# Varying a minibinder against a Komagataeibacter phosphotransferase

One arginine stood out on a strand of the target, a phosphotransferase from Komagataeibacter. In a site rich in leucines and valines, it offered a positive charge to a glutamate of the starting 66-residue minibinder.

Target sequence, possibly a single domain: MLSRADIEARMPHAGASCLLERVIAHDVQTIHCTTRAHLDPANPLRRNGRLDMVCGVEIGMQAAALHGGLHMQTGGPRIGYLTTLRHVSLAPGRLDQPQWGTLQVRATCEQADEQGMRYHFSVESEAGTVLVTGHGFVVLQPQEQQP

Starting binder: HLPPVYRLDIEFSNGEVVVIEKFEIGPGVYLIVVTKFDADGKEIPLASEDERPPYKNLFQHLEDFF

In silico complex, binder last:
């Protein structure tokens, strides 16, 4: 179980830019987080009072990044870049709906090596409605020898 | 014709693709270009002017991954 403060300590995103609130469970392959950031008026992805469904991709990939930081740092810290998202599926409507309740965010590491990782992610409503799914491909920056 | 300093491809389950590219056009000056393609790879316009800002905002947050 990780709190919001624990999450912020492990990610480059802080304050309103950190879109995860709690880690419920994690292991070497998976992570389950929760959040109500879709209802936060200060959410930086909000435009014109609206949070589009595609913004759930950022929430999903933050969970993947957190998992990678917890479980995939076998040579010390490394910078990763998201290069491709595939099979992204979005439910109709907006993400910023109170009826979604507390969002359930899951990421599963499907493949990892020295060059990068592939994650599947999902964002579901509290009631289990699938809002966003997809796969994210992360390329790890080569570890610099010295500056 | 400059190469981008960062590129993200988003492939949707319906076959559409959105490509987001960041170009450095001057020292510390950046341009973000969003391009959409249909399932056959043909460039198509964004659905509305409101579609471009969500991708730009999303891209900036995803660029700071890890």
């Amino acid at each position: 179980m990780l709190s919001r403060a624990d999450i912020e300590a492990r990610m480059p995103h802080a304050g309103a830019s950190c879109l995860l609130e709690r880690v419920i469970a994690h292991d070497v392959q998976t992570i389950h987080c929760t959040t109500r950031a879709h209802l936060d008026p200060a959410n930086p992805l909000r435009r014109n009072g609206r949070l589009d469904m595609v913004c759930g991709v950022e929430i999903g990939m933050q969970a993947a990044a957190l998992h990678g930081g917890l479980h995939m740092q076998t040579g010390g810290p490394r910078i990763g870049y998201l290069t491709t998202l595939r099979h992204v599926s979005l439910a109709p409507g907006r993400l910023d709906q109170p009826q979604w309740g507390t969002l359930q965010v899951r990421a599963t590491c499907e493949q990892a090596d020295e060059q990068g990782m592939r994650y599947h992610f999902s964002v579901e409503s509290e009631a289990g409605t699938v809002l966003v799914t997809g796969h994210g491909f992360v390329v790890l920056q080569p570890q610099e020898q010295q500056p | 014709h400059l190469p981008p300093v960062y590129r993200l491809d988003i492939e949707f389950s319906n076959g559409e693709v959105v490509v987001i590219e960041k170009f450095e056009i001057g020292p510390g000056v950046y341009l973000i270009v969003v391009t959409k393609f249909d399932a056959d790879g043909k460039e198509i316009p964004l659905a509305s002017e409101d579609e471009r800002p969500p991708y730009k905002n999303l891209f900036q947050h995803l660029e700071d991954f890890f």

All structures and binding outcomes here were predicted by a model, and none was measured experimentally.

That arginine, target Arg86, formed a salt bridge with binder Glu11, part of a strand paired with the target's backbone from Thr83 to Val88. The binder's helix lay against target Leu45, Arg47 and Glu58, and its tail reached target Met61 and Ala65. A script made each variant from the parent sequence, meaning the best design up to that point. Mutations always refer to the binder.

## p.Asp9Asn + p.Phe66Leu

The pair p.Asp9Asn + p.Phe66Leu left predicted binding about the same and was not kept. Binder Asn9 preserved the backbone hydrogen bonds to target Thr83 and Leu85. In the tail, the smaller Leu66 still touched target Ala65 but exchanged Gly80, Met117 and Val138 for Leu82.

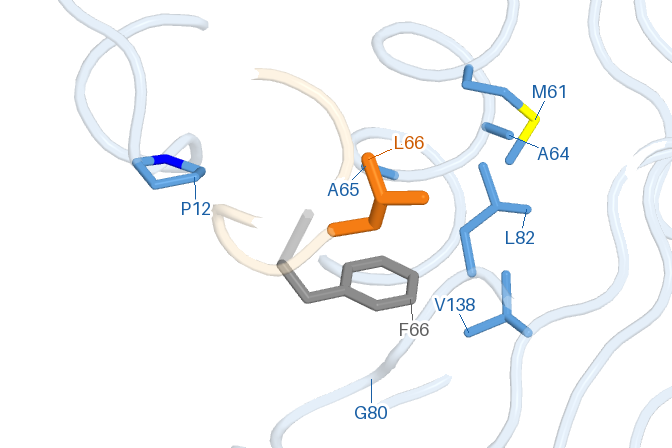
The p.Phe66Leu site, with the old side chain gray, the new one orange and target residues, including Ala65, Leu82 and Val138, blue. In every panel, a dashed line is a polar contact in that particular model; the text goes by what most predictions agree on, which may be fewer bonds.

## p.Phe65Leu

With p.Phe65Leu, the design was predicted to bind better and became the parent sequence. Leucine retained this tail position's contacts with target Met61 and Ala65 and added Gln62. A branched side chain may have fitted against that target helix more easily than a broad ring.

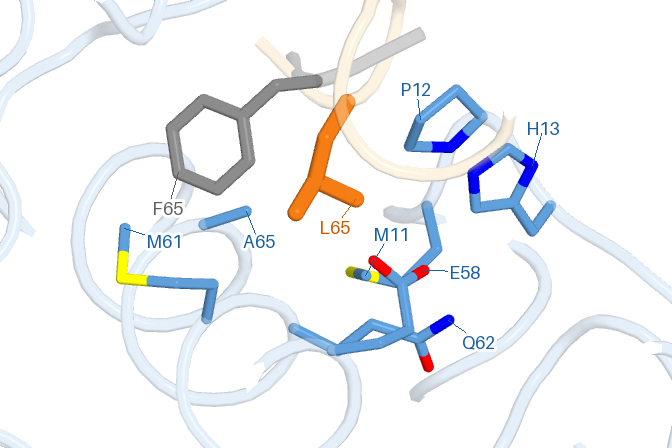
Mutation p.Phe65Leu beside target Met61, Gln62 and Ala65.

## p.Asp64Pro + p.Phe66Tyr

Combining p.Asp64Pro + p.Phe66Tyr was expected to reduce affinity, and both were dropped. Binder Asp64 had grazed target Pro12, whereas proline met Ile79. Binder Tyr66 kept target Met117 but left Met61, Ala64, Ala65, Gly80 and Val138 for Gly68 and Leu140. Binder Leu62 and Leu65 also lost target Met61. Either proline's rigidity or tyrosine's hydroxyl could have displaced the tail.

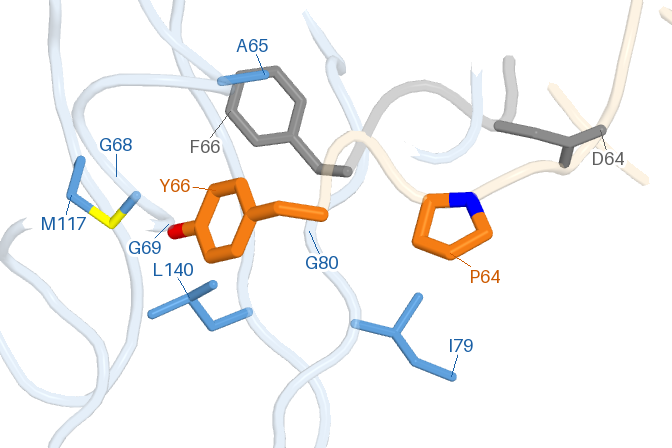
Mutations p.Asp64Pro + p.Phe66Tyr with target Gly68, Ile79, Met117 and Leu140.

## p.Asp64Asn

By the score, p.Asp64Asn was level with the parent sequence, which stayed. Both side chains only brushed target Pro12, suggesting that the charge at this loop position mattered little.

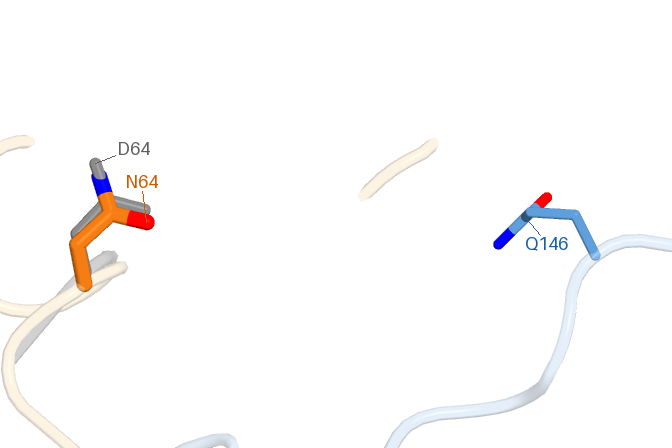
Mutation p.Asp64Asn with target Gln146.

## p.Leu62Lys

The p.Leu62Lys variant was far less likely to bind, by the model, and was discarded. From the binder's helix, Leu62 had nestled against target Glu58, Met61 and Leu82. The variant could not be placed reliably, so its contacts were unknown. Burying a charge among largely nonpolar neighbours was a plausible cost, even with a glutamate nearby.

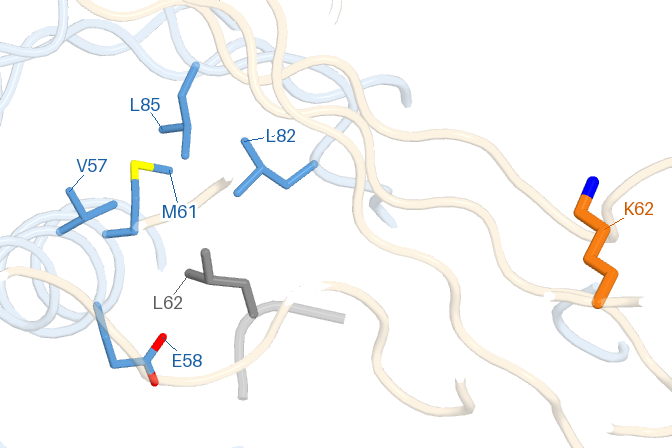
The p.Leu62Lys variant laid onto the earlier pose, near target Glu58, Met61 and Leu82.

## p.Leu8Phe

Mutation p.Leu8Phe was inferior by the score and was not retained. On the binder's strand, phenylalanine touched the same target stretch as leucine, Leu82 through Leu85, so the contacts did not explain the decline.

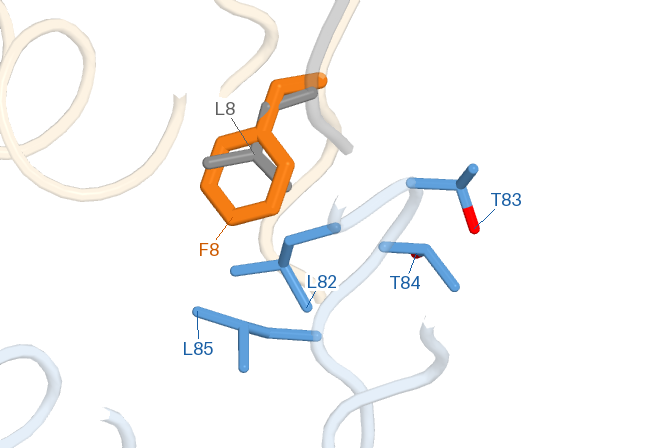
Mutation p.Leu8Phe against target Leu82, Thr83, Thr84 and Leu85.

## p.Asp50Tyr

The p.Asp50Tyr variant was predicted to bind worse and was set aside. Binder Asp50, in the helix, had made a backbone hydrogen bond to target Arg47, while tyrosine found no lasting partner. The pose shifted: binder Asn57 and Phe59 gained contacts with target Glu58, but Leu58 lost its own, and binder His61 lost its bond to target His13. The rearranged helix apparently fitted less well.

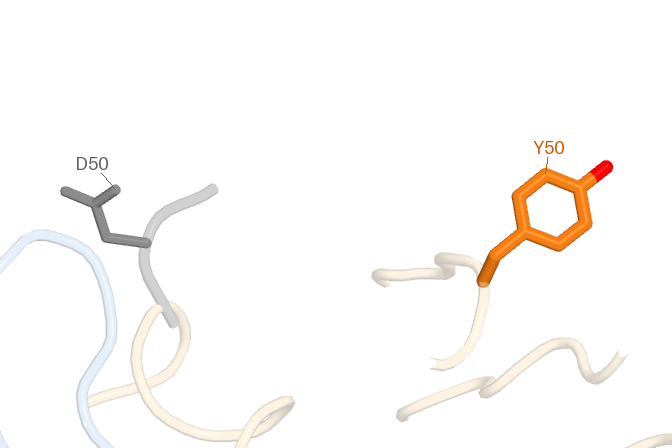
Mutation p.Asp50Tyr, with the old binder laid onto the new pose and no target residue close enough to draw.

## p.Glu63Asp

Shortening a side chain through p.Glu63Asp was expected to reduce affinity, so the parent sequence stood. Neither residue made steady contact with the target, leaving no explanation at the interface. Aspartate's weaker tendency to form helices may have contributed.

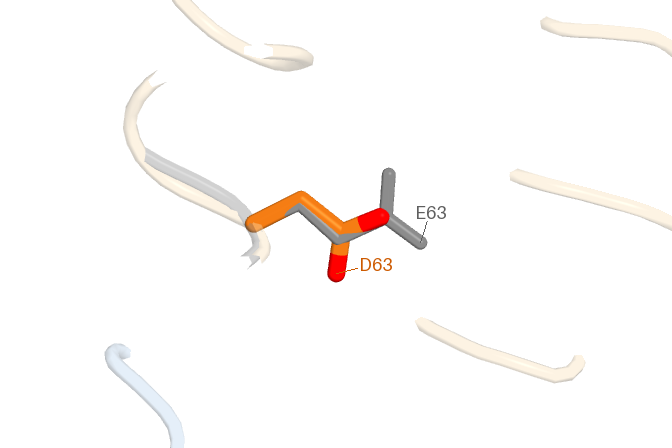
Mutation p.Glu63Asp, with no target residue near enough to show.

## p.Asp50Glu + p.Pro53Glu

Together, p.Asp50Glu + p.Pro53Glu were superior by the score, and both entered the parent sequence. Binder Glu53 leaned on target Arg47, as proline had, and added a salt bridge to it. Binder Glu50 had no stable contact to replace aspartate's backbone bond, and binder Pro54 eased away from target Asp52. The charge pairing or the removal of a helix proline might have helped, but neither mutation was tested alone.

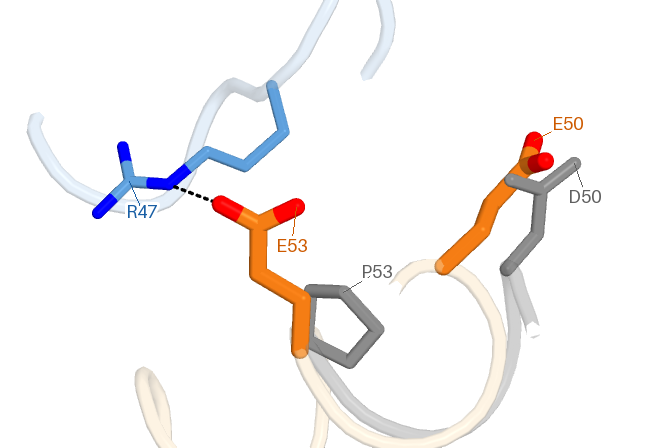
Mutations p.Asp50Glu + p.Pro53Glu beside target Arg47.

## p.Leu8Lys + p.Phe66Tyr

The variant carrying p.Leu8Lys + p.Phe66Tyr was predicted to bind far worse and was dropped. Binder Lys8 touched target Leu82 and hydrogen-bonded to its backbone, but gave up leucine's packing on Thr83 through Leu85. Along the same edge, binder Tyr6 and Ser13 lost hydrogen bonds. Binder Tyr66 left target Met61, Ala64 and Val138 for Gly68, Gly69 and Leu140. Both mutations brought polar groups to nonpolar surfaces, and their effects could not be separated.

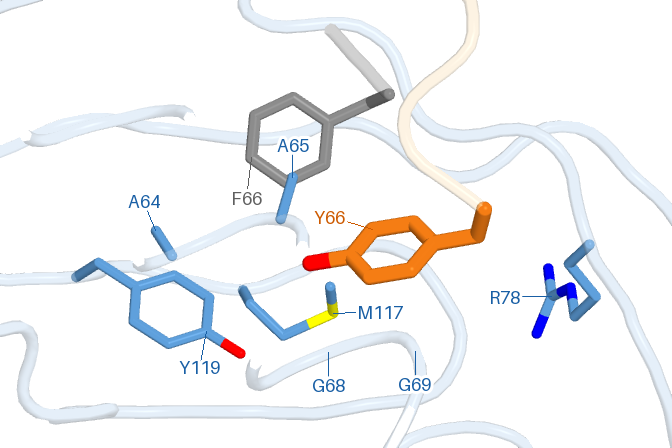
Mutation p.Phe66Tyr near target Ala65, Gly68 and Met117, with the old binder laid onto the new pose.

## p.Pro54Thr

Mutation p.Pro54Thr was expected to enhance affinity and was carried forward. Proline had only skimmed target Asp52 and Val54, whereas threonine packed against Asp52 and hydrogen-bonded to it. Binder Glu50 gained a salt bridge to target Arg50, while binder Glu53 lost its bridge to Arg47. Binder Leu58 traded target Val57 for Val54. Replacing proline may have let the helix settle more comfortably.

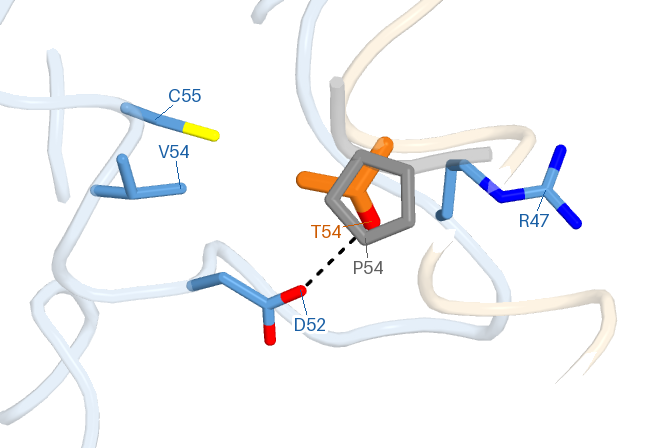
Mutation p.Pro54Thr among target Arg47, Asp52, Val54 and Cys55.

## p.Arg7Ala + p.Glu50Met

With p.Arg7Ala + p.Glu50Met, binding was about as likely, by the model, and the parent sequence remained. Binder position 7 hardly reached target Leu82 and Thr83 with either residue. Binder Met50 rested on target Asn48, replacing a hydrogen bond to it and the salt bridge to Arg50, so those polar links seemed dispensable.

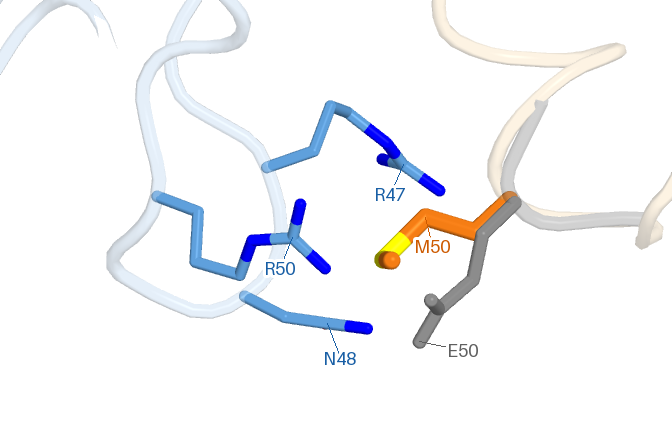
Mutation p.Glu50Met with target Arg47, Asn48 and Arg50.

## p.Thr54Ile

Predicted affinity scarcely moved with p.Thr54Ile, so threonine stayed. Isoleucine still packed against target Asp52, without the hydrogen bond, and binder Glu50 lost its salt bridge. Threonine's advantage over proline therefore probably came from its branched shape or less constrained backbone, both shared by isoleucine.

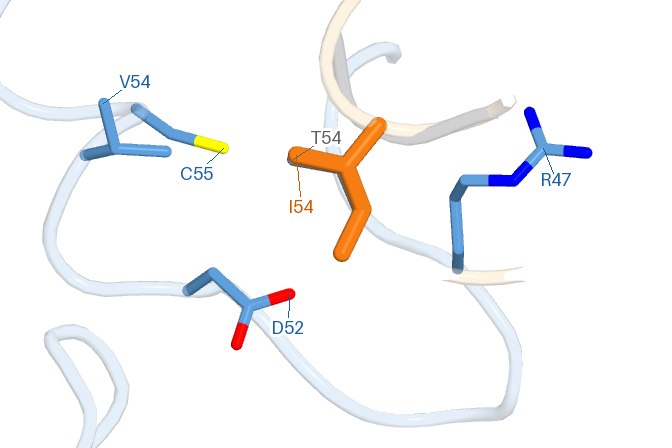
Mutation p.Thr54Ile near target Asp52 and Val54.

## p.Asp9Thr

The p.Asp9Thr variant was comparable by the score and was not adopted. Threonine kept the bonds to target Thr83 and Leu85, which used backbone atoms and so could survive a change of side chain.

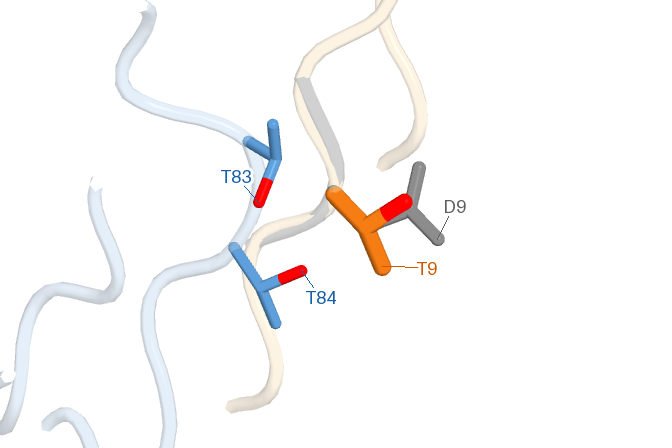
Mutation p.Asp9Thr opposite target Thr83 and Thr84.

## p.Asp9Asn

On its own, p.Asp9Asn was predicted to bind about as well as the parent sequence, which was retained. The backbone bonds to target Thr83 and Leu85 persisted, again suggesting no need for a charge here.

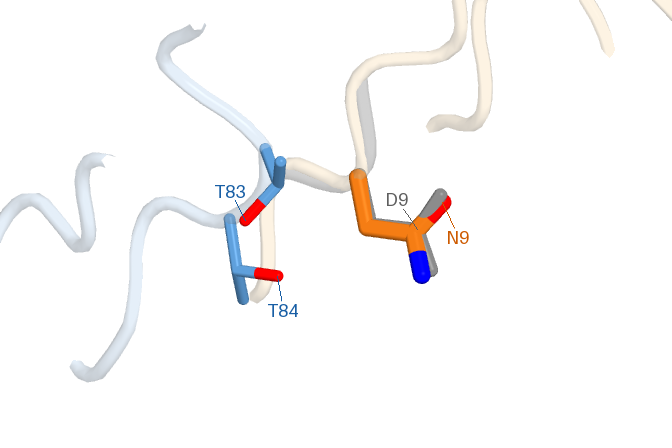
Mutation p.Asp9Asn beside target Thr83 and Thr84.

## p.Ile10Pro

Introducing p.Ile10Pro made binding less likely, by the model, and isoleucine stayed. Proline kept contact with target Leu85 but lost Val88, and neighbouring binder Asp9 lost its backbone bonds to target Thr83 and Leu85. Proline's ring restricts the backbone and probably distorted the paired strand.

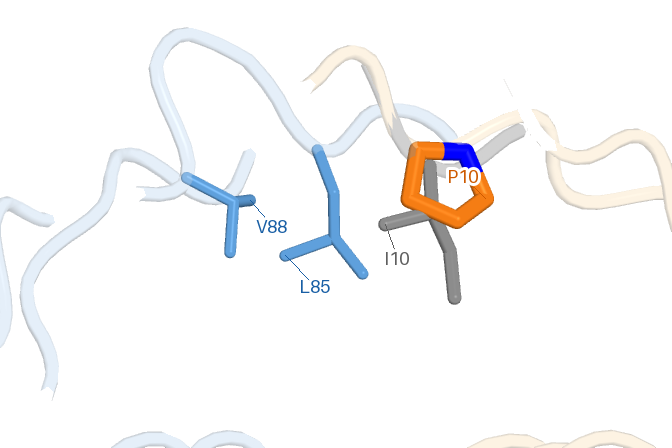
Mutation p.Ile10Pro against target Leu85 and Val88.

## p.Glu50Leu + p.Leu65Phe

The combination p.Glu50Leu + p.Leu65Phe was inferior by the score and was not kept. Binder Leu50 replaced glutamate's polar bonds with packing on target Arg47 and Asn48. Binder Phe65 left target Ala65 and reached His13 and Glu58. Undoing the earlier favourable mutation at position 65 was a plausible cause, though this variant did not isolate it.

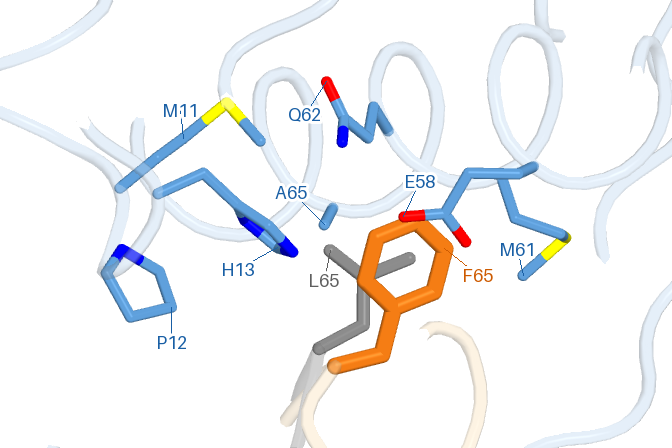
Mutation p.Leu65Phe among target His13, Glu58, Met61 and Gln62.

## The resulting design

The best design overall carried p.Asp50Glu + p.Pro53Glu + p.Pro54Thr + p.Phe65Leu. It was predicted to bind far better than the start, with a confidently modelled interface.

Final binder: HLPPVYRLDIEFSNGEVVVIEKFEIGPGVYLIVVTKFDADGKEIPLASEEERETYKNLFQHLEDLF

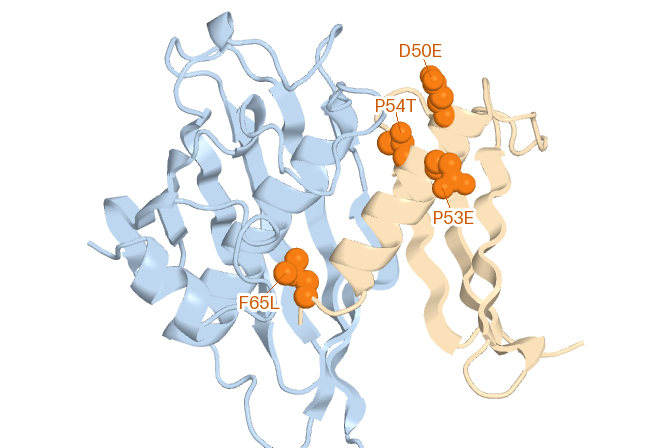
The whole final complex, with the target pale blue, the binder pale orange and side chains that differ from the start as orange spheres.

## What this target wanted from a binder

The predictions favoured an intact binder strand paired with target Thr83 through Val88. Binder Leu8, Ile10 and Phe12 supplied its nonpolar packing, with Tyr6 against target Leu82 and Glu11 facing target Arg86, although positions 6, 11 and 12 were never varied. Binder position 9 worked through its backbone and accepted aspartate, asparagine or threonine.

In the binder's helix and tail, the model preferred leucines at 62 and 65 against target Met61, and threonine or isoleucine at 54 beside target Asp52. Binder Phe66 covered the nonpolar patch around target Ala65, and leucine was tolerated there in an early paired variant. Glutamates at binder positions 50 and 53 were favoured together, though neither salt bridge appeared essential.

The predictions argued most clearly against lysine at binder position 62, and also against phenylalanine at 8 or 65, proline at 10, tyrosine at 50 and aspartate at 63. Lysine at 8 and tyrosine at 66 appeared only in unfavourable pairs, so nonpolar side chains remained the safer choice at both.